Interviewer: What is the target?

Designer: A bacterial protein containing a Phage-Barnase-EndoU-ColicinE5/D-RelE like nuclease 2 domain. The binder is a nanobody.

Interviewer: Here is the target sequence: MKETVVDRYGNQIYLTDERWQHIADTHPYMIGYKEHLLQTLRTGRRKQDAFDSTKYKYYKKFEDLEIGFNHVIVVVKCESAKDNNFVLTAYQTFIYSR

And the starting nanobody: QVQLQESGGGLVQAGGSLRLSCAASGNTDIILAVGWYRQAPGKEREFVASIFSGGITRYADSVKGRFTISRDNAKNTVYLQMNSLKPEDTAVYYCAVSDFEGYPDEDSYSYWGQGTQVTVSS

Structure prediction before any mutation:
């Protein structure tokens, strides 16, 4: 099973149940935030990883996250030759003054 | 490209000190966060300390008060000063770098050093 969204740039990105379980296992506080993850993909900005050009970090500010955090980050693997874009992981963080 | 060189590991008696170095070369302006992680045999890799480009530092509870992370921008080098070492600090220590502006998380790091062994004898 997988959920698919289209980002603001027109790319299809999917989240598998296996990757969601990985996120829940590594970042248990994310269990209640799947919709925030999906919204970050749909409407968030992204930055290509400077150390791995096949990865992008999508990010979006939210006001209703865990205490001390103000952004959701979603790491996406983009296999451009296959038009295959999928979520690797997601977490919450704090970004100063944006 | 960025290259990382870790150094400073070794064997030390409990109560002793070591300073680890993570020297970066190449296109270092893209590095916004540096973290230290460690992995003991048979255990998952765990966070030790991190420093963000603005100088904000974070520490694992197990090392707080004993370890200090610092940066020498002129040398593009991050240090981990480890004091009051205990046998449970024995591990391979890795430095990792990230180009992301947010508070450093393990998933923010895409480039990792090869590791340096720290062994603390009782």
């Amino acid at each position: 099973m997988k959920e698919t969204v289209v980002d603001r740039y027109g790319n299809q990105i999917y989240l598998t149940d296996e990757r969601w379980q990985h996120i829940a296992d590594t970042h248990p506080y994310m269990i209640g935030y799947k919709e925030h993850l999906l919204q970050t993909l749909r409407t968030g900005r992204r930055k290509q990883d400077a150390f791995d050009s096949t990865k992008y970090k999508y990010y979006k500010k939210f006001e209703d996250l865990e205490i001390g955090f103000n952004h959701v980050i979603v790491v996406v693997k983009c296999e451009s030759a296959k038009d295959n874009n999928f979520v690797l992981t997601a977490y919450q963080t704090f970004i100063y003054s944006r | 490209q960025v290259q990382l060189q870790e150094s400073g590991g070794g064997l030390v008696q409990a109560g002793g000190s070591l300073r680890l170095s993570c020297a970066a070369s190449g296109n270092t302006d893209i590095i916004l966060a540096v973290g230290w992680y460690r992995q003991a045999p048979g255990k998952e890799r765990e966070f030790v300390a991190s420093i963000f480009s603005g100088g904000i530092t974070r520490y694992a509870d197990s090392v707080k008060g004993r370890f200090t992370i610092s940066r020498d921008n002129a040398k593009n080098t991050v240090y981990l000063q480890m004091n009051s070492l205990k046998p449970e600090d024995t591990a391979v220590y890795y430095c990792a770098v990230s180009d992301f502006e947010g508070y450093p998380d393990e998933d923010s790091y895409s480039y990792w050093g090869q590791g340096t062994q720290v062994t603390v004898s009782s």

Where does it sit?

Designer: Mostly through CDR3, it meets target strands bearing K47, K57 and Y91 and loops bearing F51 and F94 to Y96. All structures and binding outcomes here are predictions from modeled interfaces, not measurements. Numbering runs sequentially along each chain, without an antibody scheme. Changed residues are always the nanobody's, and their partners the target's. The baseline is the best design so far.

Interviewer: What happens with I30->R in CDR1, F52->L in CDR2, and G102->V and S110->D in CDR3?

Designer: Predicted binding is much stronger, making this the baseline. D110 trades a hydrogen bond to D49 for a salt bridge with K57 and a hydrogen bond to Y91. R30 gives up F51 but bonds to Q48's backbone, L52 reaches Y96, and V102 makes little contact. The gains apparently outweigh placing D110 near negative D49 and R30 near positive K47.

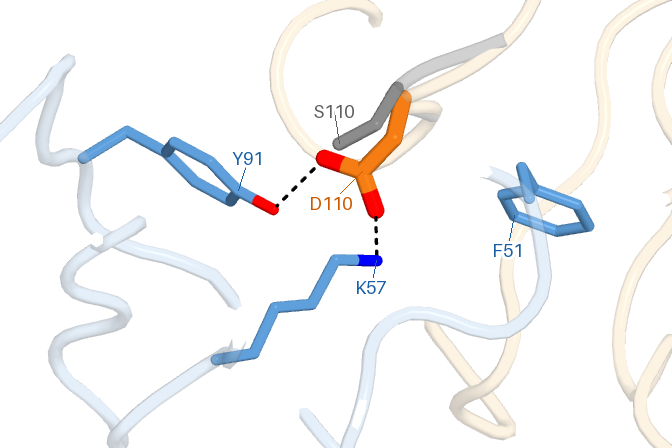
S110->D near F51, K57 and Y91, with the old binder overlaid on the new pose: old side chain gray, new orange, target blue. These views use one predicted model apiece and draw its polar contacts as dashes; the text goes by what most predictions agree on, which may be fewer bonds.

Interviewer: How about I31->T in CDR1, with Y103->S, D107->S and D110->T in CDR3?

Designer: The candidate comes out far behind in the prediction, with no reliable pose. It removes the ring lying against F94 and Y96, the carboxylate bonding to H27 and Y29, and the charge pairing with K57. Their separate costs are unknown.

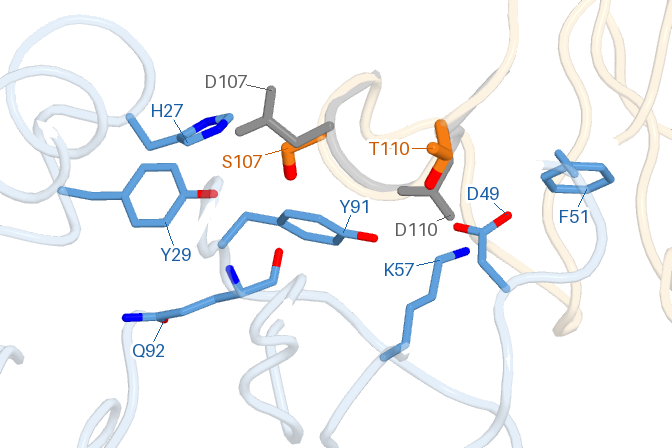
D110->T and D107->S overlaid on the earlier pose, near H27, Y29 and K57.

Interviewer: And R30->S, with D105->Y, S108->Y and Y111->G in CDR3?

Designer: Predicted binding is weaker. The new tyrosines lie against F69 and bond to the backbone at G68 and Q92. However, S30 loses the Q48 bond, G111 nearly leaves F51, and the nanobody's D107 loses H27. The added aromatic contact seems insufficient compensation.

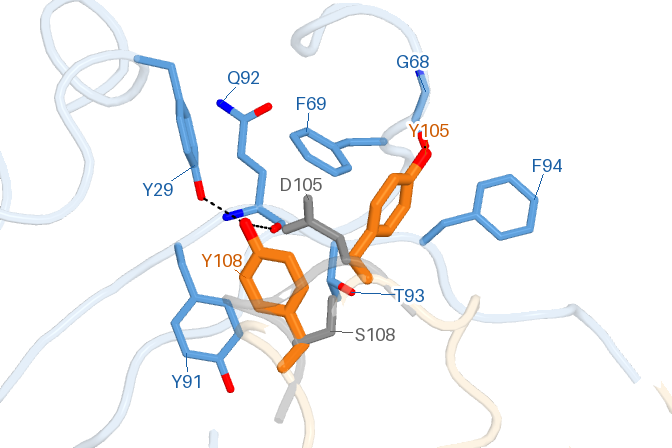
S108->Y and D105->Y near G68, F69, Y91 and Q92.

Interviewer: What about E101->Q, Y103->V and D107->S, all in CDR3?

Designer: That combination is predicted to be harmful. Q101 and V103 keep their backbone bonds to Y96 and F94, which need no particular side chain. The visible loss is at 107, where serine drops the hydrogen bonds to H27 and Y29, though that need not be the cause.

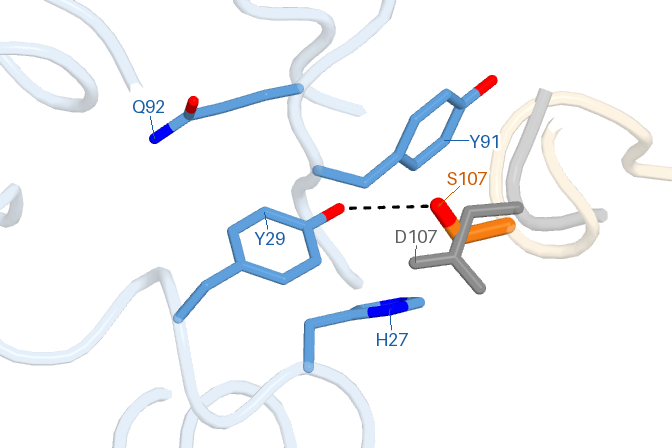
D107->S near H27, Y29 and Y91.

Interviewer: Suppose CDR3 takes D99->Q, E101->R, V102->L and D110->Y.

Designer: Predicted binding is far weaker, and the placement is uncertain. D99 and D110 both pair with K57 in the baseline. Neutralizing them while adding arginine probably suits this lysine-bearing surface poorly.

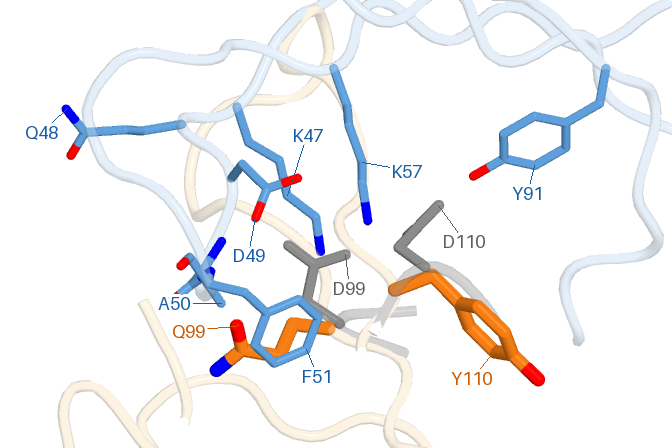
D110->Y and D99->Q overlaid on the earlier pose, near K47, D49 and K57.

Interviewer: What do D99->Y, F100->Y and Y103->M do?

Designer: They are predicted to be very harmful, leaving no dependable pose. Tyrosine at 99 cannot form the salt bridge, and methionine removes the ring beside F94. F100 nestles among K47, K57, Y59, I73 and I95, where an extra hydroxyl may fit badly.

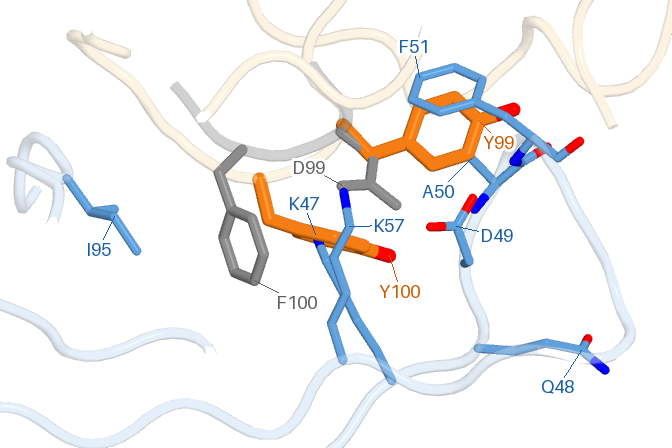
F100->Y and D99->Y overlaid on the earlier pose, near K47, K57 and I95.

Interviewer: And R30->G, with V97->I, D99->W and Y111->E in CDR3?

Designer: This candidate falls far behind in the prediction, without a trustworthy pose. Glycine cannot reach Q48 as arginine does, and tryptophan puts uncharged bulk beside K57. Both V97 and Y111 contact F51 in the baseline, so that patch may be disturbed too.

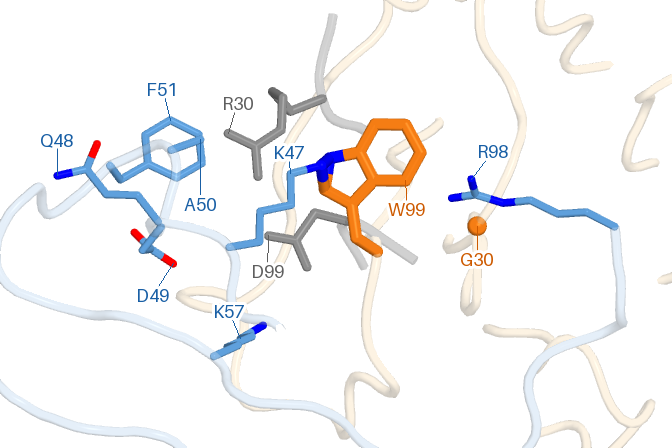
D99->W and R30->G near K47, Q48 and K57.

Interviewer: How do I31->V, D107->W and D110->G fare?

Designer: Predicted binding is much weaker, and the nanobody docks differently. V31 meets F51, while W107 leaves H27 and Y29 for R19, H22, L88 and T89. G110 loses the K57 salt bridge. New contacts alone do not make a better interface.

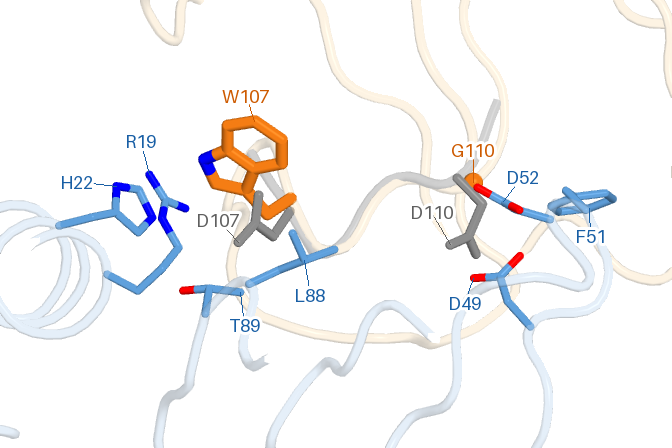
D107->W and D110->G near R19, H22 and F51, with the old binder overlaid on the new pose.

Interviewer: What about R30->I, L52->P, V102->G and D110->S?

Designer: The set is predicted to be strongly harmful. Three changes restore starting residues, and the pose shifts. S110 returns from K57 to D49, I30 loses Q48, and P52 leaves Y96. The backbone bonds from nanobody positions 101 and 103 also vanish, suggesting that CDR3's alignment depends on its surroundings.

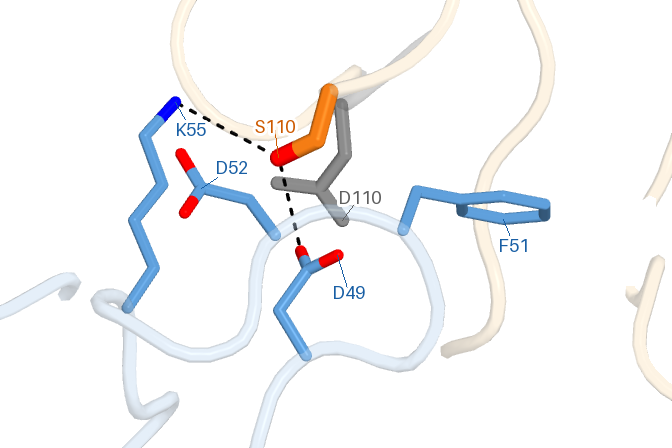
D110->S near D49 and F51, with the old binder overlaid on the new pose.

Interviewer: Now R58->F in CDR2, with D107->S and Y111->K?

Designer: This comes out ahead in the prediction and becomes the baseline. Where arginine only grazes Y96, phenylalanine rests against it, a plausible gain between aromatic rings. K111 keeps contact with F51. S107 still meets Y91 but lacks the H27 and Y29 bonds, so those are dispensable here, as is D110's bond to Y91.

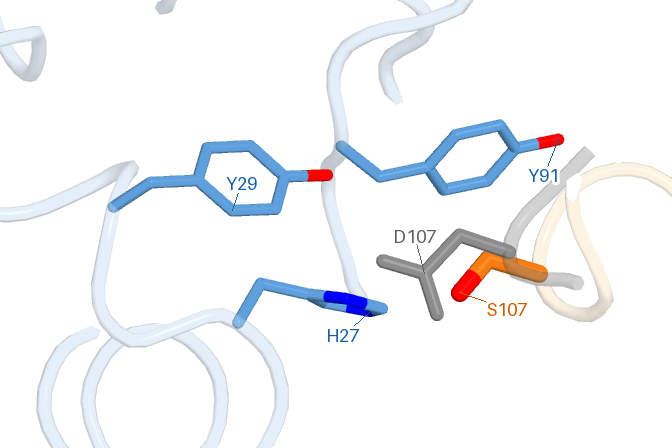
D107->S beside H27, Y29 and Y91.

Interviewer: And R30->L and D110->T, with S53->G and G54->D in CDR2?

Designer: Predicted binding is far weaker, with no clear pose. The new side chains cannot supply the Q48 bond, the K57 salt bridge, or S53's hydrogen bond to the target's R98. An aspartate at 54 might attract R98, but the candidate shows no net benefit.

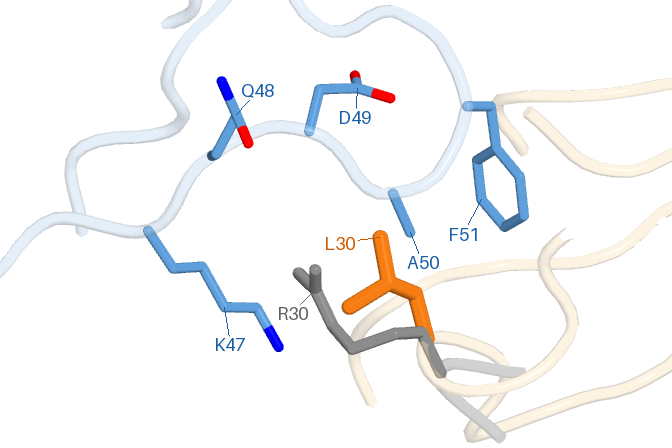
R30->L overlaid on the earlier pose, near K47, Q48 and A50.

Interviewer: What follows from E101->Q, Y103->V, P104->K and S108->G in CDR3?

Designer: They are predicted to be helpful, giving a new baseline. Q101 loses a salt bridge with R98 and V103 loses contact with Y96, but both retain their backbone bonds. K104 has no steady partner. G108 releases T93, while the nanobody's D105 now bonds to T93 and F94's backbone. Perhaps removing proline and adding glycine lets the loop settle. Q101, V103 and S107 lost together earlier, so context matters.

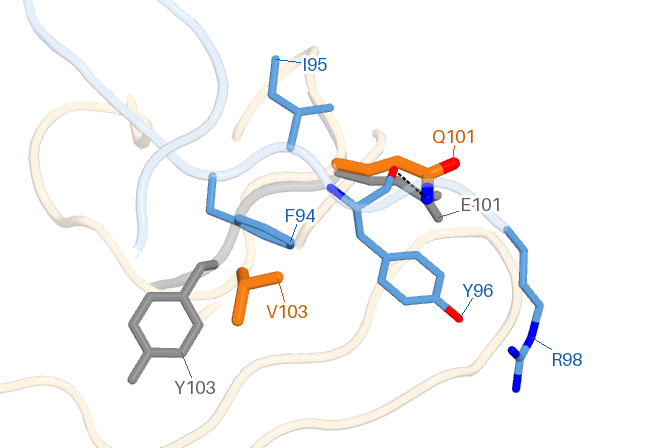
E101->Q and Y103->V near F94, Y96 and R98.

Interviewer: How about L32->P in CDR1, L52->Y in CDR2 and S98->K in CDR3?

Designer: The prediction puts it far behind, with no reliable placement. L32 and S98 only brush K47 and F51, so their contacts explain little. Proline could distort CDR1, and tyrosine could crowd Y96 where leucine fits.

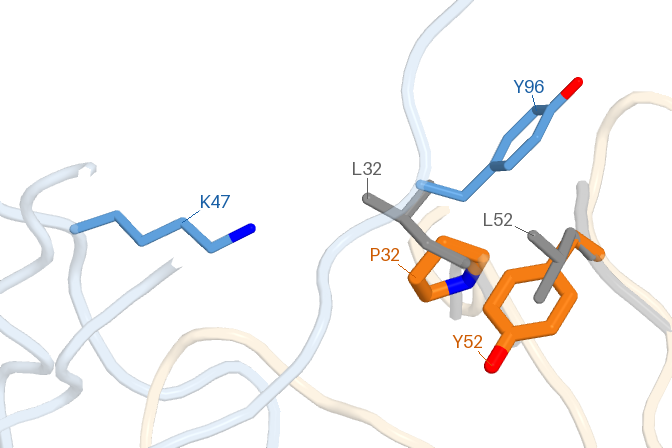
L52->Y and L32->P overlaid on the earlier pose, near Y96 and K47.

Interviewer: And I56->M and F58->Y in CDR2, with S98->V and F100->M?

Designer: Predicted binding is much weaker, and the pose is unresolved. I56 and F58 both rest on Y96, while F100 sits against Y59, I73 and I95. Flexible methionine may fill these spaces less well, suggesting that shape matters alongside hydrophobicity.

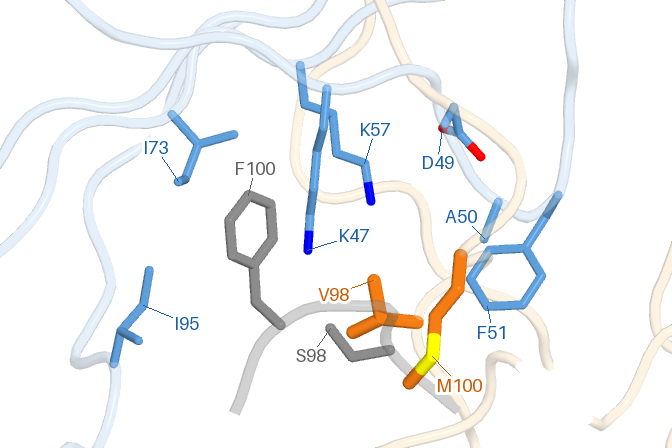
F100->M and S98->V overlaid on the earlier pose, near F51, I73 and I95.

Interviewer: What about I31->L, F58->W, D99->E and V103->I?

Designer: Together they are predicted to be very harmful, yielding no credible pose. Each preserves chemical character but alters shape, beside F51, Y96, K57 and F94 respectively. Glutamate keeps the charge, but its extra carbon might prevent bonding to both K57 and A50's backbone.

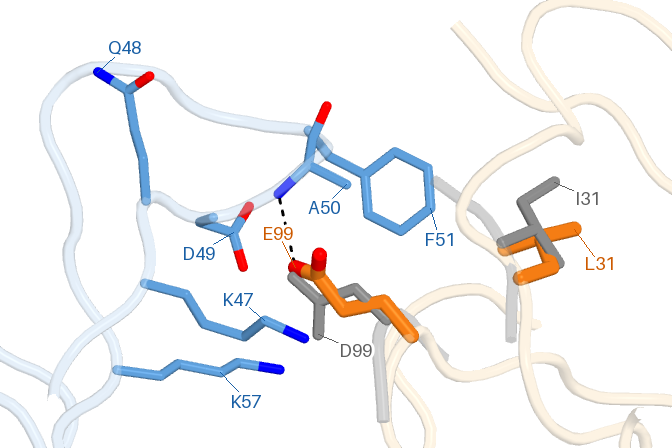
D99->E and I31->L near A50, F51 and K57.

Interviewer: And R30->Y, I31->P, D105->Y and G108->D?

Designer: Predicted binding is far weaker. Y30 and P31 lose their hold on Q48, A50 and F51. Y105 keeps F69 but drops the bonds to T93 and F94. Although D108 bonds to T93, the nanobody's V103 loses its backbone pairing and F100 leaves I73.

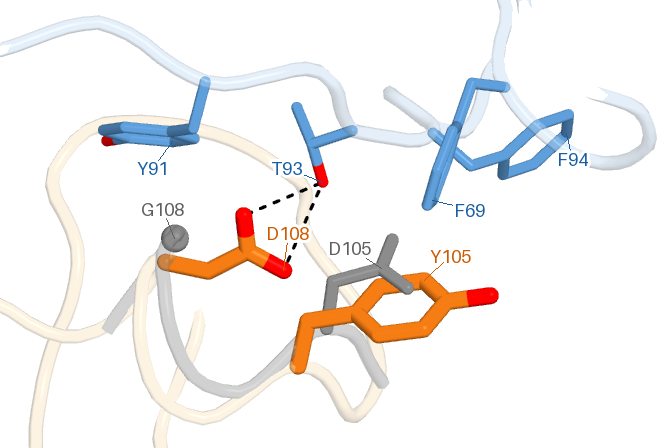
D105->Y and G108->D near F69, T93 and F94.

Interviewer: Which design is best overall?

Designer: The one combining the first, tenth and twelfth candidates. It comes out far ahead of the start in the prediction, with a confidently modeled interface.

Its sequence is: QVQLQESGGGLVQAGGSLRLSCAASGNTDRILAVGWYRQAPGKEREFVASILSGGITFYADSVKGRFTISRDNAKNTVYLQMNSLKPEDTAVYYCAVSDFQVVKDESGYDKWGQGTQVTVSS

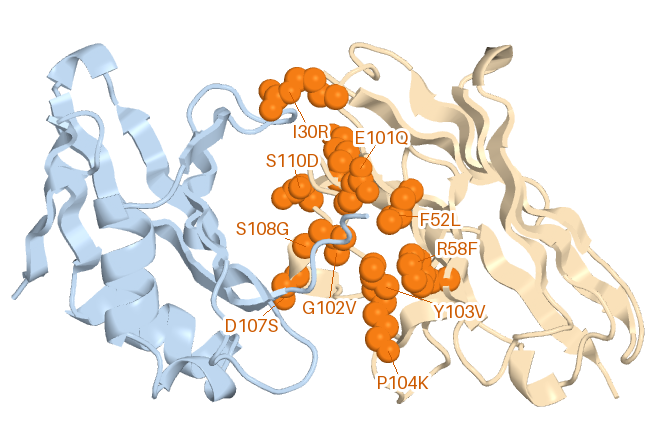
The final complex, with target pale blue, nanobody pale orange, and side chains differing from the start as orange spheres.

Interviewer: What does this target want from a binder?

Designer: The predictions favor aspartates at nanobody positions 99 and 110 facing the target's K57, phenylalanine at 100 against Y59, I73 and I95, and arginine at 30 reaching Q48's backbone. They favor hydrophobic cover for two target rings: L52, I56 and F58 around Y96, and V2, I31 and V97 around F51. In CDR3, backbone bonds from 101 and 103 to Y96 and F94 persist across different side chains, while D105 bonds to T93 with a small glycine nearby at 108.

They disfavor replacing the nanobody's R30, D99, F100 or D110, adding bulky rings at 105, 107 or 108, and putting proline at 31, 32 or 52. Every change comes with others, so these preferences are inferred from combinations.